# Designing a minibinder for ribosomal protein bS20

A lone phenylalanine sits in the target site, between a stretch of mostly nonpolar side chains and a helix rich in lysine and arginine. The target is small ribosomal subunit protein bS20 from Synechococcus sp., and a 72-residue minibinder meets it with two helices. All structures and outcomes here are predicted by a model, and none has been measured.

Target sequence: MPRIKSAIKRVKIAERNRLRNKATKAMVRALMKKVTSLSSAYAANPQPETLQEIQAAMSAAFSRIDKAAKTGVLHKNTAARRKARLSRIVQRSLAATSAS

Starting binder: SLAAQIKDLEDMIADHEEFLGELKRALAEAQGGPGTGKIKFAIKLLQVLIRHLEKDIAKAKKTLARLRRMAQ

Here is the predicted structure of the unmutated complex.
């Protein structure tokens, strides 16, 4: 009988974790998309306000990515690569506006 | 496998260090330019990117050292 109760508990825990992981990954994806969208807007029309928005969105994205790595939702290497990918997007938008 | 983990981490560190060099060159170029508000914000953003990347490289190197000891 213990194996049956253990299996039920494991199924319930696995479903809760699946939903949490899905929600966390979706939030990370949304924040990364926001940074990308703001970076594109800055490259097309460089406004100081947009730089401030990029910094805020990037900070939020990095915080969520780091949290996802701490909780095991993302592997640490994946988290580092995603932060580097975001950093490249931001740097490229800055470089695009400094060209004459 | 442990060997695959080590190789993956080595590749990531090499990639990150190359990018860190790009960021530092971009920062130096911006710092040599006019001190306008827009450029000052760009400098701050580059400094934030560099700080985060340096922290991630340091963490990855600590992990790599541990994995290499496990592989001895």
């Amino acid at each position: 009988m213990p194996r049956i109760k253990s299996a039920i508990k494991r199924v319930k825990i696995a479903e809760r974790n699946r939903l949490r992981n899905k929600a966390t990954k979706a939030m990370v994806r949304a924040l990364m998309k926001k940074v990308t969208s703001l970076s594109s807007a800055y490259a097309a029309n460089p406004q100081p306000e947009t730089l401030q928005e990029i910094q805020a969105a990037m900070s939020a994205a990095f915080s969520r990515i780091d949290k996802a790595a701490k909780t095991g939702v993302l592997h640490k290497n994946t988290a580092a690569r995603r932060k580097a990918r975001l950093s490249r997007i931001v740097q490229r938008s800055l470089a695009a506006t400094s060209a004459s | 496998s442990l060997a695959a983990q080590i190789k993956d981490l080595e590749d990531m560190i090499a990639d990150h260090e190359e990018f860190l060099g790009e960021l530092k060159r971009a920062l130096a170029e911006a710092q040599g330019g006019p001190g306008t508000g827009k450029i000052k914000f760009a400098i701050k953003l580059l400094q934030v990117l560099i700080r985060h990347l340096e922290k991630d490289i340091a963490k990855a190197k600590k992990t790599l050292a541990r994995l290499r000891r496990m592989a001895q």

Each variant makes substitutions in the running best, which is initially the starting binder.

## The charged end of the site

What happens with D56L, on the binder's second helix?

Result: Predicted affinity is far lower, and the starting binder stays. Binder Asp56 forms a salt bridge with target Lys83. Leucine is similar in size but uncharged, and the variant has no reliably placed pose. Losing the charge pair is a likely cause.

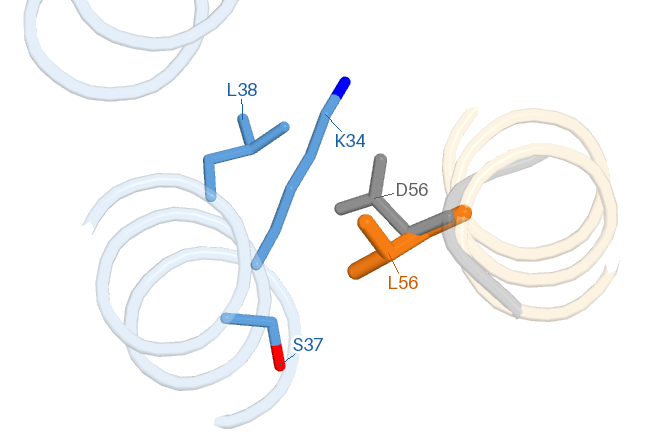
D56L near target Lys34, Ser37 and Leu38, with the old binder overlaid on the new pose, the old side chain gray, the new one orange and target residues blue. Each close-up shows one of several predicted models, with close polar atoms joined by dashes; the discussion ignores those that don't recur across predictions.

How do D8Q and M12D, on the first helix, fare together?

Result: This is a much poorer predicted binder, so neither is kept. Binder Asp8 hydrogen-bonds to target Asn77 and pairs with target Arg81, whereas Gln8 only grazes that arginine. Binder Met12 lies against target Asn77, Ala80 and Arg81, while Asp12 keeps just the arginine, forming a salt bridge. The new bridge apparently cannot offset the losses, though neither substitution can be blamed alone.

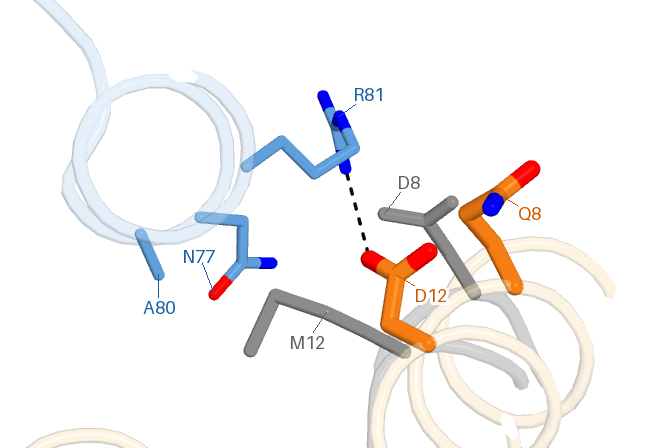
D8Q and M12D with target Asn77, Ala80 and Arg81.

## Both ends of the interface

What follows from L9Y on the first helix, with K38T and F41A on the second?

Result: The modelled interaction gets stronger, making this the running best. Binder Leu9 hardly reaches target Asn77, but Tyr9 rests on it and adds a hydrogen bond. At the other end, binder Thr38 settles against target Tyr42, which the lysine only brushes. Binder Ala41 contacts target Pro48 and Leu51, where phenylalanine meets Leu51 and Gln52. The smaller side chains may let the helix sit closer, but the gain belongs to the three substitutions as a group.

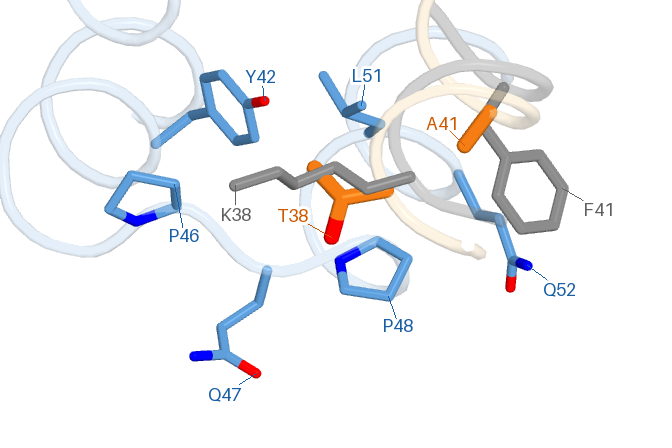
K38T and F41A with target Tyr42, Pro48, Leu51 and Gln52.

What does D56L do in this background?

Result: Predicted affinity is again far lower, and Asp56 stays in the binder. The bridge to target Lys83 is gone and the pose is uncertain, suggesting that the new contacts elsewhere cannot replace it.

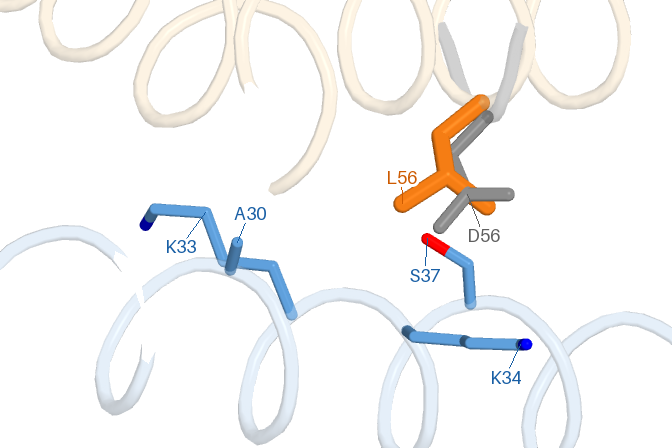
D56L near target Ala30, Lys33, Lys34 and Ser37, with the old binder overlaid on the new pose.

How does A41V compare?

Result: Predicted affinity is about the same, so alanine remains. Binder Val41 keeps target Leu51 but loses Pro48. Elsewhere, binder Tyr9 loses its hydrogen bond and binder His16 gains contact with target Ala80. Either small nonpolar side chain seems acceptable here.

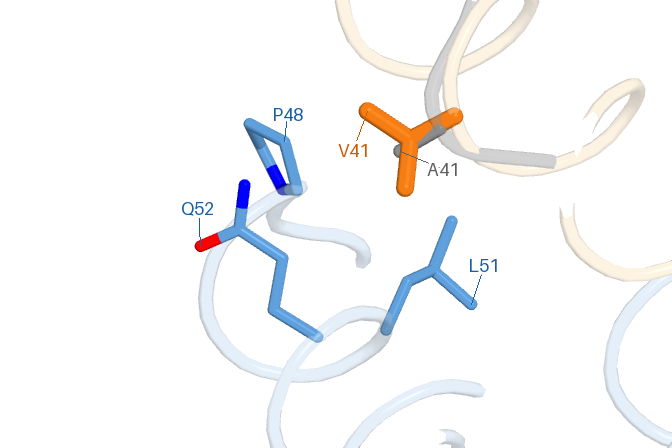
A41V with target Pro48, Leu51 and Gln52.

What comes of pairing M12Y with H52W?

Result: The modelled interaction gets much weaker, and both are dropped. In the running best, binder Met12 sits against target Asn77, Ala80 and Arg81, and binder His52 against target Phe62. Larger rings might crowd these sites, but with no dependable pose, contacts cannot show which substitution is responsible.

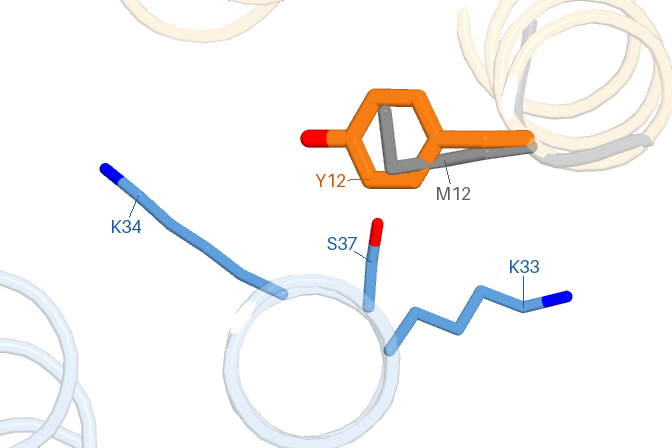
M12Y near target Lys33, Lys34 and Ser37, with the old binder overlaid on the new pose.

## The middle of the interface

What is the effect of F19L and L49M, one on each helix?

Result: This is a slightly better predicted binder and becomes the running best. Binder Phe19 contacts target Ser87, Arg88 and Gln91, while Leu19 meets Ala84 and Arg88. Binder Met49 keeps leucine's partners, target Met58, Ser87 and Val90. A backbone hydrogen bond also appears between binder Asp15 and target Arg88. A smaller side chain and a more flexible one may ease the fit, though their effects are not separated.

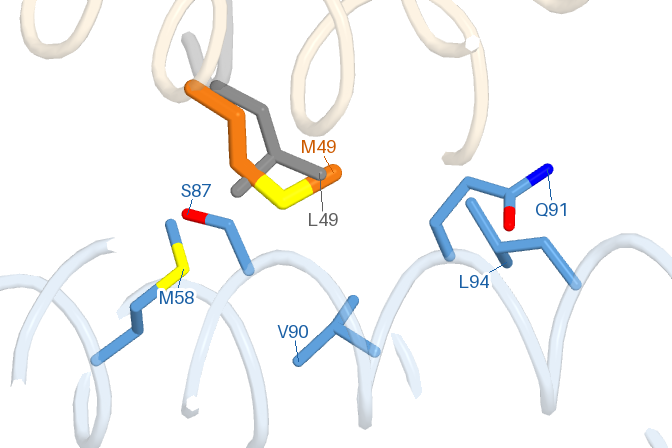
L49M with target Met58, Ser87, Val90, Gln91 and Leu94.

How do H16F and G37D perform?

Result: Predicted affinity hardly moves, and neither is adopted. Binder His16 hydrogen-bonds to the backbone of target Ala80. Phe16 cannot, and instead covers target Ala80, Arg81 and Ala84. Binder Asp37 reaches target Pro48 more fully than glycine does, while binder Asp8 loses its hydrogen bond to target Asn77. Added packing may balance the lost polar contacts.

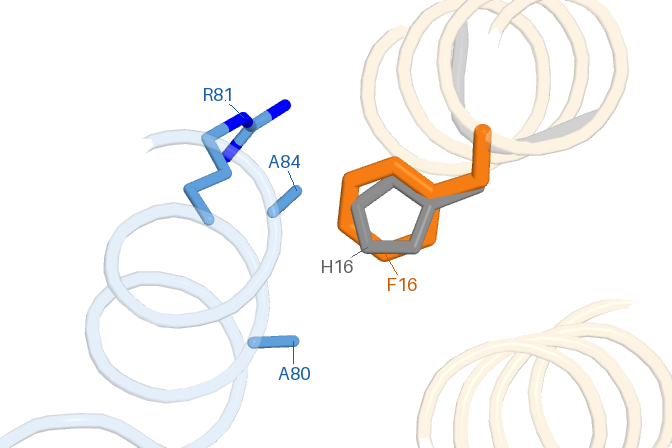
H16F with target Ala80, Arg81 and Ala84.

What if H16F comes with G32K and H52N?

Result: The modelled interaction is about as strong as before, so the running best stands. Binder Phe16 makes the same trade, and position 32 has no lasting target contact as glycine or lysine. Binder Asn52 stays against target Phe62 and adds a hydrogen bond to target Lys83, so a smaller polar side chain appears tolerable there.

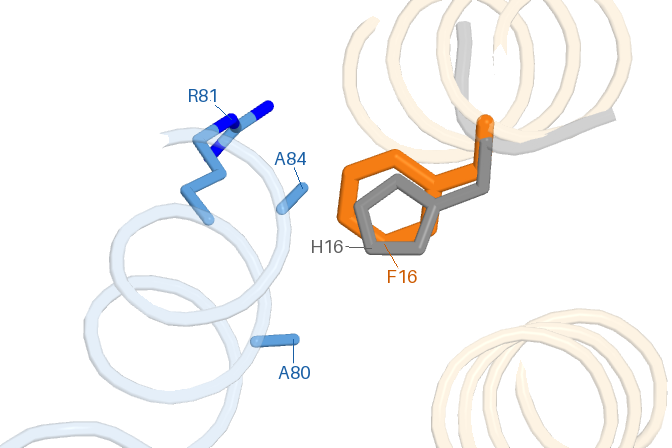
H16F beside target Ala80, Arg81 and Ala84.

What does V48F, on the second helix, do alone?

Result: Predicted affinity is slightly higher, and the substitution is carried forward. Binder Val48 only skims target Gln55 and Met58, whereas Phe48 lies against both and reaches target Ser59 and Phe62. The ring probably covers surface that valine is too short to bury. Binder Leu45 loses contact with target Met58, which may limit the gain.

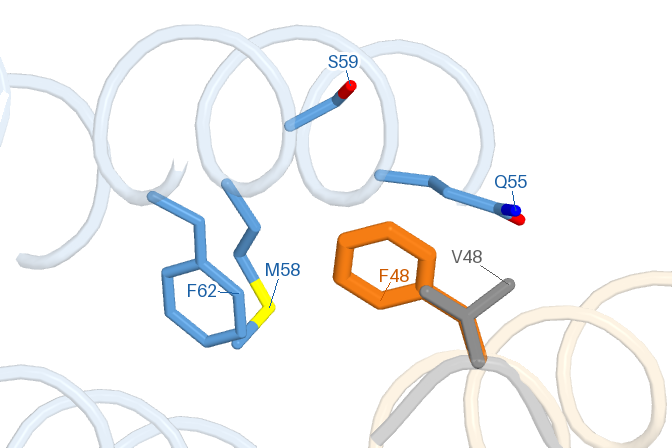
V48F with target Gln55, Met58, Ser59 and Phe62.

## The rim and the basic helix

How does the binder respond to T38S and A41Y?

Result: It is a comparable predicted binder, and neither substitution is kept. Binder Ser38 touches target Pro48 in place of threonine's partner, Tyr42. Binder Tyr41 adds target Gln52 to alanine's contacts. This edge seems able to accommodate a ring, with no evident benefit in this pairing.

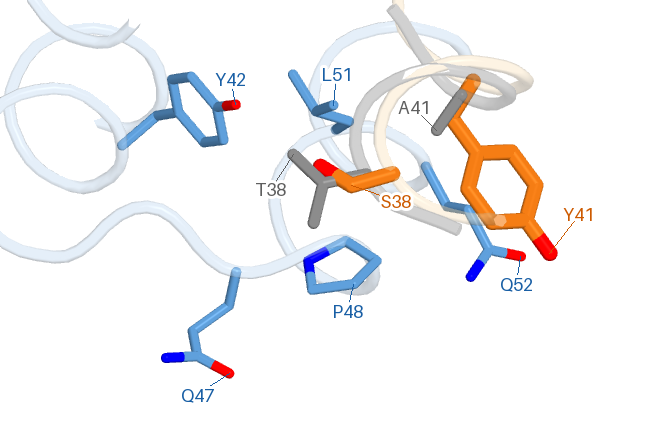
T38S and A41Y with target Tyr42, Pro48, Leu51 and Gln52.

Where do M12E and K44H lead?

Result: Predicted affinity is essentially level, leaving the running best in place. Binder Glu12 swaps methionine's packing on target Asn77 and Arg81 for a hydrogen bond to the asparagine. Binder His44, like lysine, scarcely meets target Gln55. Binder Asp8 and Tyr9 lose their hydrogen bonds to target Asn77, and Asp8 loses its salt bridge. The contacts do not explain why this costs so little.

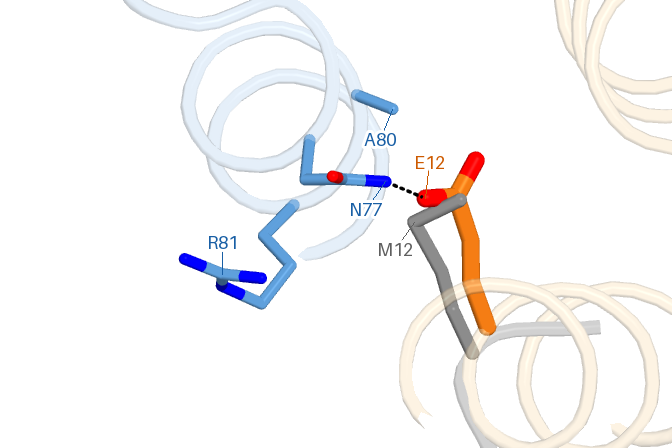
M12E with target Asn77, Ala80 and Arg81.

What happens when E29K accompanies H16F and H52N?

Result: There is little change in modelled strength, and none is retained. Binder Phe16 again exchanges a hydrogen bond for broader packing, and binder Asn52 keeps histidine's contact with target Phe62. Binder Lys29 just brushes target Ser98, where glutamate has no steady partner, so it is probably too peripheral to matter.

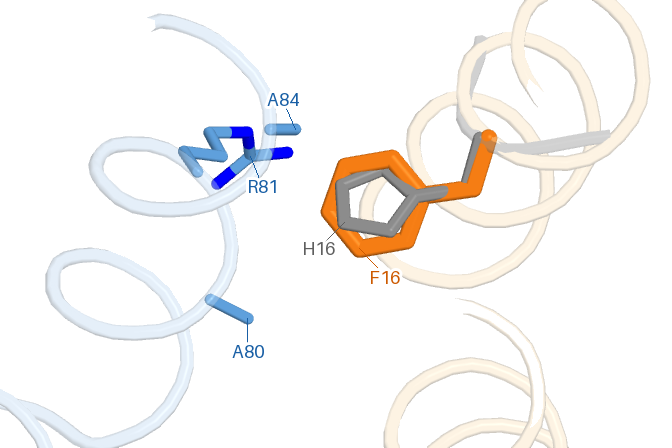
H16F alongside target Ala80, Arg81 and Ala84.

How do L19D and D56M fare together?

Result: Predicted affinity is lower, and both are set aside. Binder Asp19 forms a salt bridge with target Arg88 but gives up leucine's contact with target Ala84. Binder Met56 rests on target Ala80 and Lys83 without aspartate's charge pair, and binder Asp8 loses its bridge too. The drop fits a need for Asp56, although L19D may contribute.

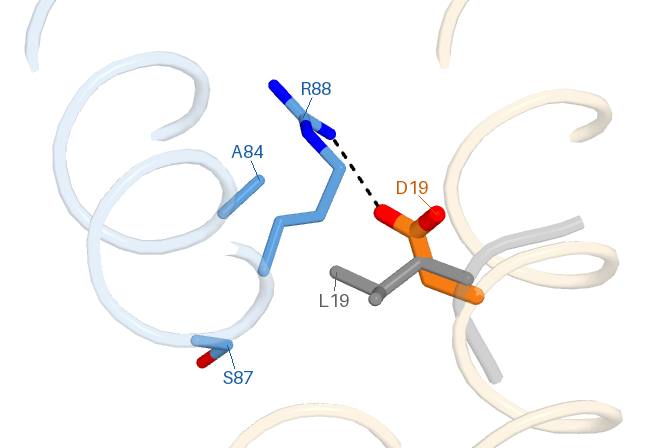
L19D with target Ala84, Ser87 and Arg88.

## The whole interface

The best design overall carries L9Y, F19L, K38T, F41A, V48F and L49M. It is a far better predicted binder than the start, with a confidently modelled interface.

Final binder: SLAAQIKDYEDMIADHEELLGELKRALAEAQGGPGTGTIKAAIKLLQFMIRHLEKDIAKAKKTLARLRRMAQ

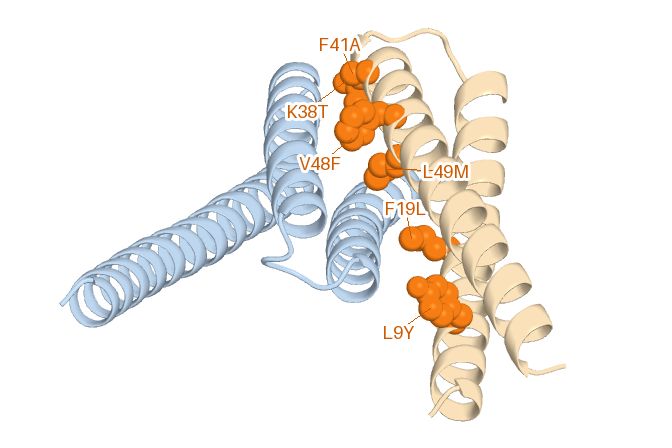
The final complex, with the target pale blue, the binder pale orange and side chains that differ from the start as orange spheres.

The predictions most clearly favor aspartate at binder position 56, opposite target Lys83. In the middle, they favor nonpolar packing: binder Phe48 beside target Met58 and Phe62, supported by binder Leu19, Leu45 and Met49. Around target Asn77 and Arg81, the best design uses an acid at binder position 8, a hydrogen-bonding ring at 9 and methionine at 12, although glutamate there is tolerated. Small side chains at binder positions 38 and 41 suit the rim, with room for alternatives.

The predictions argue against a nonpolar residue at binder position 56. They also caution against the pairs D8Q with M12D, M12Y with H52W, and L19D with D56M. Two of these create a new salt bridge and still lower predicted affinity, so any added contact should be weighed against those it displaces.